User: The target is Ac120, from an unclassified Alphabaculovirus.

Target sequence: MNRSVERKEAVYLAQTFEAIGYISRAIECYTMAINFSSDANHNDIEMYKQKILDLRAKKMGESKKQQRNLNSFVLIR

Starting nanobody, numbered sequentially along the chain: QVQLVESGGGLVQAGGSLRLSCAASGFIPNPLAEGWYRQAPGKEREFVAAIILALRSAYYADSVKGRFTISRDNAKNTVYLQMNSLKPEDTAVYYCAVLAPGSGGSFSVYRYWGQGTQVTVSS

Backbone model:
């Protein structure tokens, strides 16, 4: 019934992974925070969802940058 | 008042080793992680290594994996960075950091910083 401890712990882990650049693990932890949330936490759930979207966009930008660099190398050569 | 004091920096030849220390004093409520960042001239400060306290696990930037090891002495409240197989590109000011929850509604992370210690790796 009181899942707020598990929710807060998941959020702290997500924040820590985000701060050190471990984006995929941060997304997993925000997802766990959502899973520990109830209907009473719907505002917090929307914040966690927004963080996940922002982190996914950051991860996609990093992957496209790496792929463009490889493609540029191959095309030049 | 929180103070983080780095030591152990210096000049070393490529392939050499250094051990950095960070002694913490004062109180940081609810610390999340303790670790190291570095900043080379003309570059942004970048993550090097950290211990996530809740997991008791170490995490490293790709550029230092296998060469650097972070550890903690709980009795001395001191964090260490053992740097082996040093390269000229490791030359930077190294900053001790403690990460804690921010005071905003945005679930931000607040970083406490030391003053930094210079590491110079000559070729």
């Amino acid at each position: 019934m009181n899942r707020s401890v598990e929710r807060k712990e998941a959020v702290y882990l997500a924040q820590t992974f985000e701060a050190i650049g471990y984006i995929s693990r941060a997304i997993e932890c925000y997802t766990m925070a959502i899973n520990f949330s109830s209907d009473a936490n719907h505002n917090d759930i929307e914040m966690y969802k927004q963080k996940i979207l922002d982190l996914r966009a950051k991860k996609m930008g990093e992957s496209k940058k790496q792929q463009r660099n490889l493609n540029s190398f191959v095309l030049i050569r | 008042q929180v103070q983080l004091v780095e030591s152990g920096g210096g000049l070393v030849q490529a392939g050499g080793s250094l051990r950095l220390s960070c002694a913490a004093s004062g109180f940081i409520p609810n610390p999340l992680a303790e670790g190291w960042y570095r900043q080379a001239p003309g570059k942004e400060r970048e993550f090097v290594a950290a211990i996530i306290l809740a997991l008791r696990s170490a995490y490293y930037a790709d550029s230092v994996k296998g060469r650097f090891t972070i550890s903690r002495d709980n009795a001395k409240n001191t964090v260490y960075l053992q740097m082996n197989s040093l390269k000229p590109e490791d030359t930077a000011v190294y900053y001790c950091a403690v990460l804690a929850p921010g005071s905003g509604g945005s679930f931000s992370v607040y970083r406490y910083w030391g003053q930094g210690t210079q590491v110079t790796v000559s070729s």

Model: Every structure and binding outcome here is a computer prediction, with nothing measured.

User: What does Y59I+F107W do to the starting design?

Model: It is predicted to impair binding. The binder's CDR2 trades aromatic Tyr59 for a branched aliphatic residue, while Phe107 in CDR3 gains a larger ring system. Neither design docks reliably, so contacts cannot explain the decline, and the start remains the current lead.

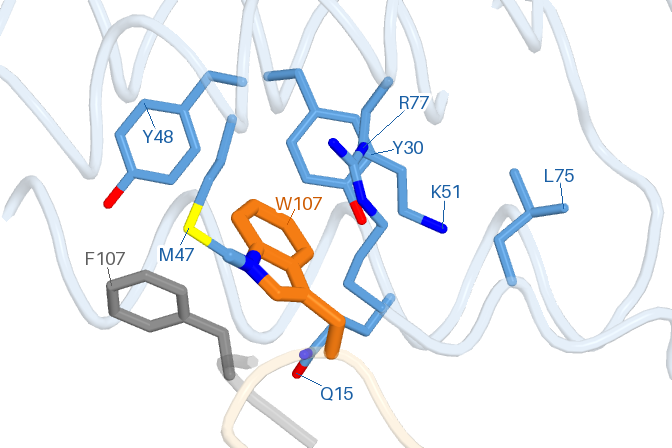
F107W near target Gln15, Met47 and Tyr48, with the old side chain gray, the new one orange and target residues blue. Dashes in these pictures mark polar contacts in a single prediction; only those that persist from model to model count as bonds in the text.

User: And A33S in CDR1?

Model: This variant comes out behind in the prediction. Serine adds a polar hydroxyl to the binder's small Ala33. With the placement uncertain before and after, the structural cause is unknown.

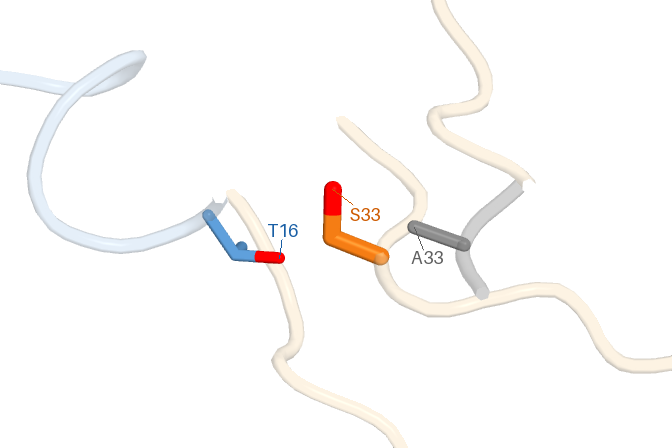
A33S beside target Thr16.

User: How does I52F in CDR2 fare?

Model: Predicted binding is essentially unchanged. An aromatic ring replaces the binder's branched Ile52, but there is still no dependable docking from which to read contacts. The start stays the current lead.

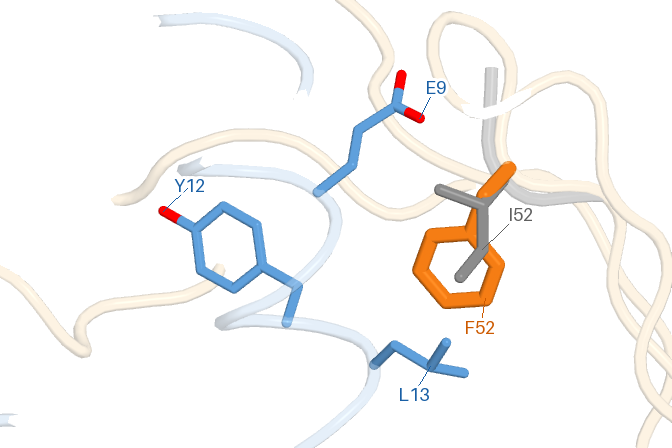
I52F near target Glu9, Tyr12 and Leu13, with the old binder laid onto the new pose.

User: What about F107T+S108T in CDR3?

Model: The pair is predicted to improve binding and becomes the current lead. A credible pose emerges where there was none: the binder's Thr107 rests against target Met47 and hydrogen-bonds through its backbone to target Gln15, which binder Thr108 just grazes. Shedding the bulky ring may let the loop approach the helix, though neither swap is tested alone.

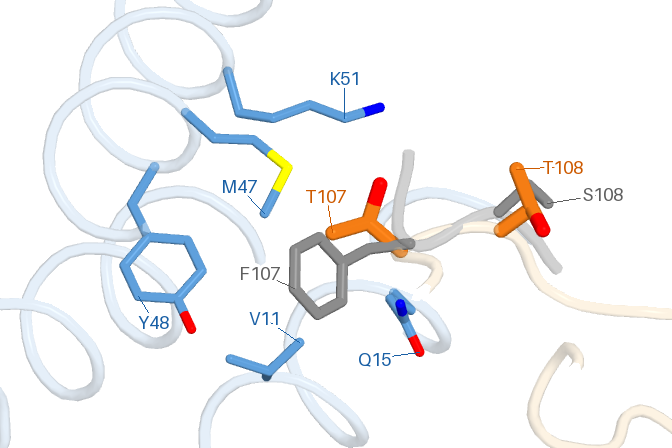
F107T+S108T with target Val11, Gln15, Met47, Tyr48 and Lys51.

User: What happens with I52L+P101M?

Model: It is predicted to destabilize the complex severely. In the current lead, binder Ile52 sits against target Thr16 and Phe17, and CDR3's Pro101 against target Tyr12. The variant has no reliable placement. Leucine moves a branch point and methionine removes proline's backbone constraint, so either could disturb the fit.

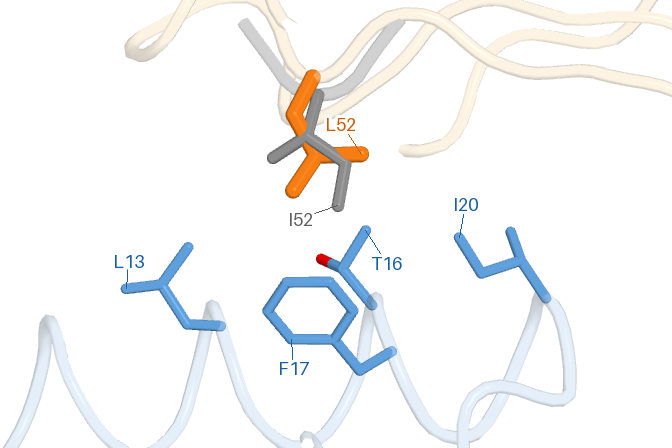
I52L near target Leu13, Thr16, Phe17 and Ile20, with the variant laid onto the earlier pose.

User: And P101V+T108N?

Model: This variant is far less likely to bind, by the model. Binder Pro101 had leaned on target Tyr12, and binder Thr108 had only brushed target Gln15. With a branched hydrophobe and a polar amide in their places, the docking becomes uncertain, and the two effects cannot be separated.

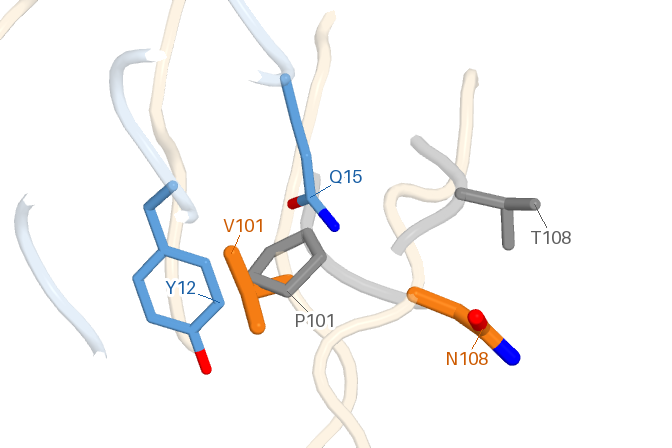
P101V+T108N near target Tyr12 and Gln15, with the variant laid onto the earlier pose.

User: How does Y59E+R111N compare?

Model: It is computed to be strongly unfavorable, with no trustworthy pose. Binder Tyr59 had covered target Phe17, Ile20 and Tyr22, whereas Arg111 in CDR3 only skimmed target Ala19. A carboxylate is a poor substitute for a ring on such a hydrophobic patch, making Y59E the likelier cause, although it is not isolated.

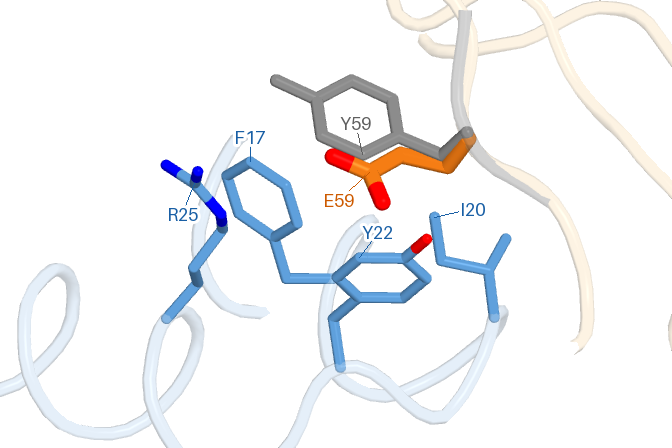
Y59E near target Phe17, Ile20, Tyr22 and Arg25, with the variant laid onto the earlier pose.

User: What does L32V+V109I do?

Model: It comes out behind the current lead in the prediction. In CDR1, the shorter Val32 still meets target Tyr12, as Leu32 did. In CDR3, Ile109 keeps valine's contact with target Gln15, adds a backbone hydrogen bond to it and reaches Tyr12. Binder Leu99 also picks up target Thr16. These apparent gains do not explain the decline.

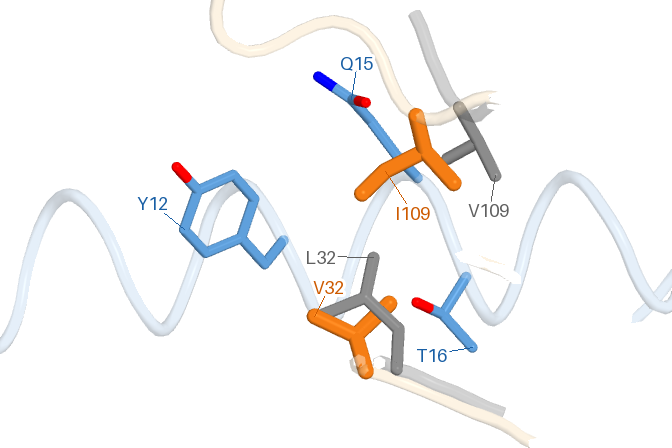
L32V+V109I with target Tyr12, Gln15 and Thr16.

User: And L32Q by itself?

Model: It is predicted to impair binding sharply. Binder Leu32 lay against the ring of target Tyr12, and with glutamine the binder can no longer be placed reliably. This single swap suggests that a polar amide cannot replace leucine's nonpolar surface there.

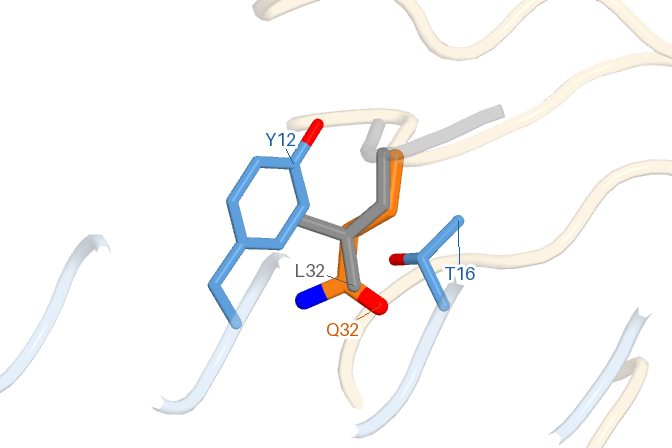
L32Q beside target Tyr12 and Thr16.

User: What about A33L+I52M?

Model: The variant falls far behind in the prediction and loses its defined pose. Binder Ala33 had lightly touched target Thr16, while binder Ile52 pressed on Thr16 and Phe17. Leucine may crowd that spot, or flexible methionine may fit less snugly than isoleucine.

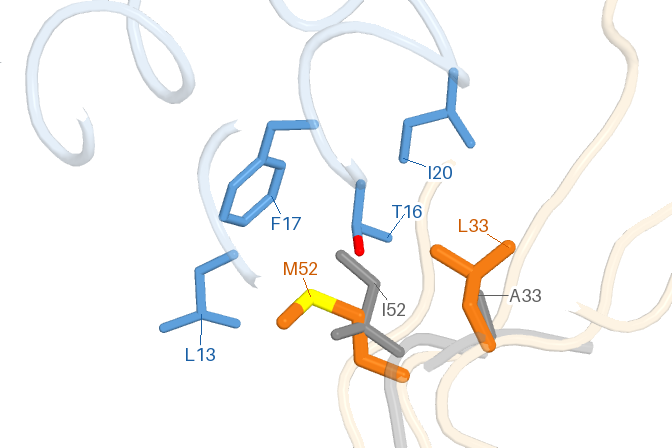
A33L+I52M near target Leu13, Thr16, Phe17 and Ile20, with the variant laid onto the earlier pose.

User: How does V109Y fare?

Model: It is computed to be unfavorable. Binder Val109 sat against target Gln15, and with tyrosine the docking is uncertain. The large ring may be hard to accommodate so close to the helix.

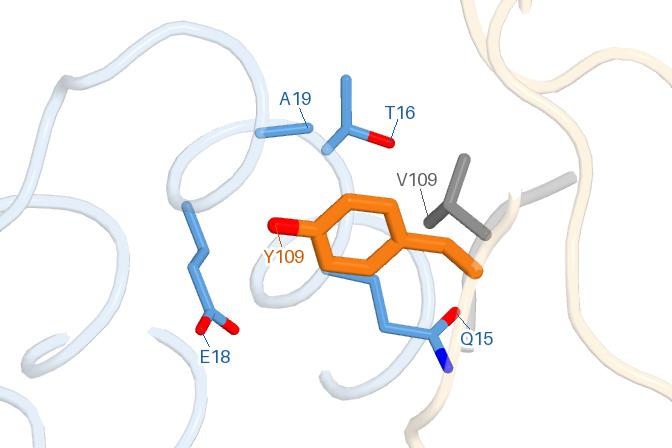
V109Y with target Gln15, Thr16, Glu18 and Ala19.

User: What does P101R do?

Model: It is predicted to stabilize the complex greatly, and becomes the current lead. Binder Arg101 keeps proline's contact with target Tyr12 and adds a salt bridge to target Glu9. The pose shifts: the backbones of binder Gly102 and Ser106 now hydrogen-bond to Tyr12, and binder Leu99 meets target Thr16. Arginine probably suits this spot because its long stem can lie along the ring while its charged tip reaches the acid. The earlier methionine and valine offered no such charge, though each came with another swap.

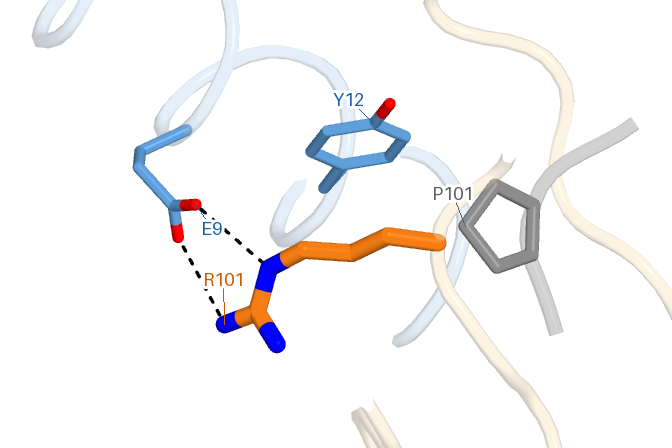
P101R with target Glu9 and Tyr12.

User: And G105T+V109T in CDR3?

Model: The prediction is about level, so the current lead stands. Binder Thr105 grazes target Lys8 as glycine did, and Thr109, similar in shape to valine, keeps its contacts with target Tyr12 and Gln15. Binder Thr107 gains contact with Tyr12 while binder Gly102 loses its hydrogen bond to it, changes that may offset each other.

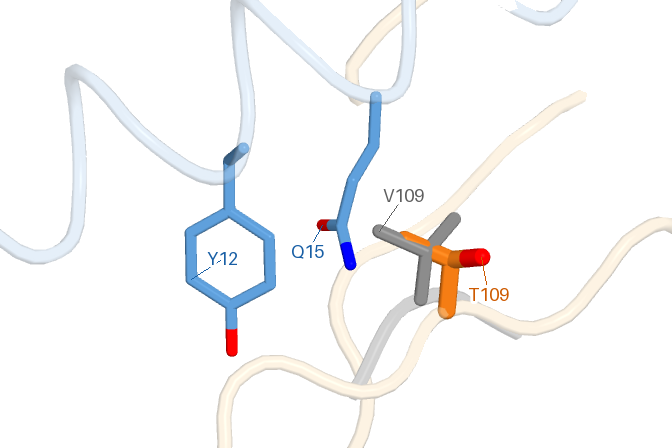
V109T with target Tyr12 and Gln15.

User: What happens with Y59G+G105D?

Model: Binding is much less likely, by the model, and no dependable pose remains. Glycine removes the binder ring that covered target Phe17, Ile20 and Tyr22, while aspartate adds charge where binder Gly105 only brushed target Lys8. Losing the ring is the more plausible cause, though the partner swap prevents a firm conclusion.

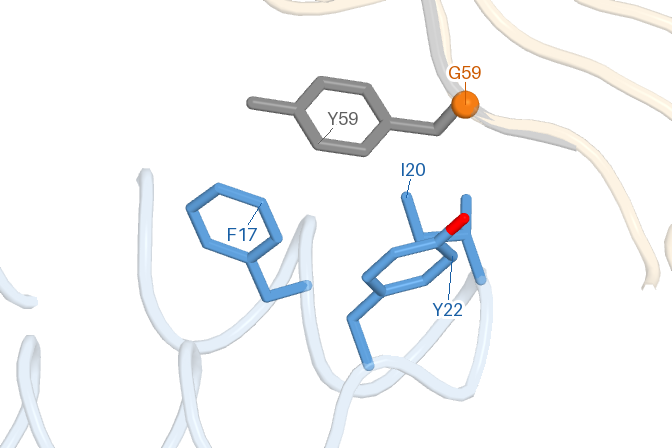
Y59G near target Phe17, Ile20 and Tyr22, with the variant laid onto the earlier pose.

User: How about S106R+R111V?

Model: It is predicted to improve binding, and becomes the current lead. Binder Arg106 gives up serine's backbone hydrogen bond to target Tyr12 and now only skims that residue. At binder position 111, where arginine grazed target Ala19, valine forms backbone-to-backbone hydrogen bonds with Val74 and Ile76 in the target's C-terminal tail. As the pose shifts, framework Tyr37 meets target Leu70, binder Thr107 meets Tyr12, and the backbone of binder Val109 hydrogen-bonds to target Gln15. Valine favors extended backbones and may encourage this strand-like pairing, but the credit belongs to both swaps together.

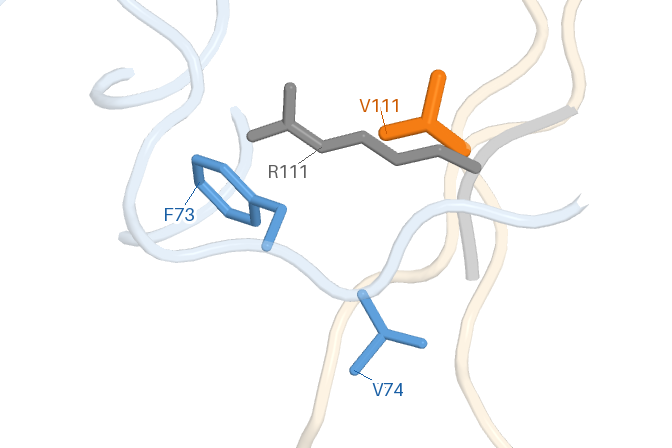
R111V near target Phe73 and Val74, with the old binder laid onto the new pose.

User: What does T107Y do?

Model: It is predicted to destabilize the complex, so it is not kept. Like the threonine, binder Tyr107 lies against target Lys8, Val11 and Tyr12 and hydrogen-bonds through its backbone to target Gln15. The unchanged contacts do not explain the loss, although a poor fit for large rings would agree with the earlier phenylalanine and tryptophan designs.

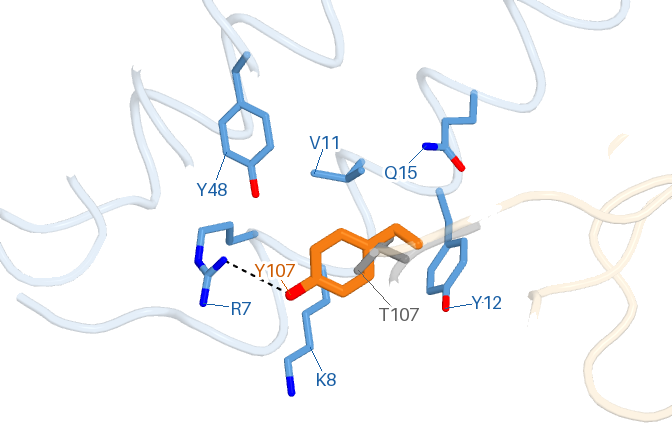
T107Y with target Arg7, Lys8, Val11, Tyr12, Gln15 and Tyr48.

User: Which design is best overall?

Model: The one carrying P101R+S106R+F107T+S108T+R111V, all in CDR3. It is far ahead of the start in predicted binding, with an interface modelled at moderate confidence.

Final sequence: QVQLVESGGGLVQAGGSLRLSCAASGFIPNPLAEGWYRQAPGKEREFVAAIILALRSAYYADSVKGRFTISRDNAKNTVYLQMNSLKPEDTAVYYCAVLARGSGGRTTVYVYWGQGTQVTVSS

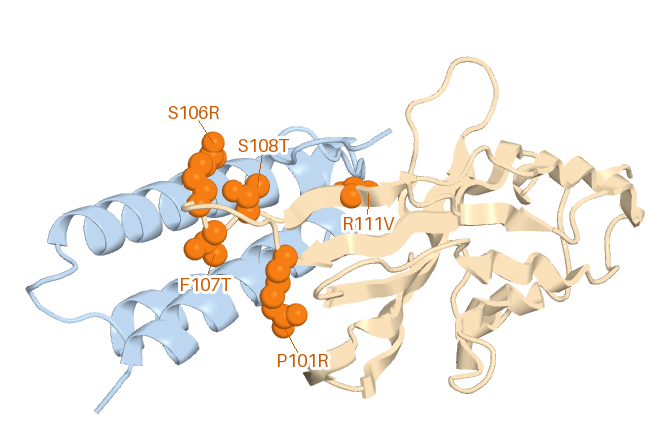
The whole final complex, with the target pale blue, the binder pale orange and side chains that differ from the start as orange spheres.

User: What does this target want from a binder?

Model: The predictions favor covering the target's helical face from Lys8 to Ile20 while also holding its tail. Around target Tyr12, they favor nonpolar leucine at binder position 32 and arginine at 101, which also pairs with target Glu9 and gives the clearest single gain. Compact, branched residues suit binder positions 107 and 109, whose backbones hydrogen-bond to target Gln15.

Further along, the largely hydrophobic patch of target Leu13, Thr16, Phe17, Ile20 and Tyr22 is met by binder Phe47, Ile52, Leu55, Tyr59 and Leu99. Every variant replacing Tyr59 is predicted to bind worse, though always with a second swap, so keeping that ring is the cautious choice.

At the tail, the favored design pairs the backbone of binder Val111 with target Val74 and Ile76, flanked by binder Tyr110 and Tyr112. Framework Tyr37 and Trp113 cover target Leu70, and framework Glu44 hydrogen-bonds to target Asn69.

The predictions argue against a polar amide at binder position 32, large aromatic rings at 107 or 109 and, more tentatively, replacing Ala33. Extra contacts alone do not guarantee better predicted binding.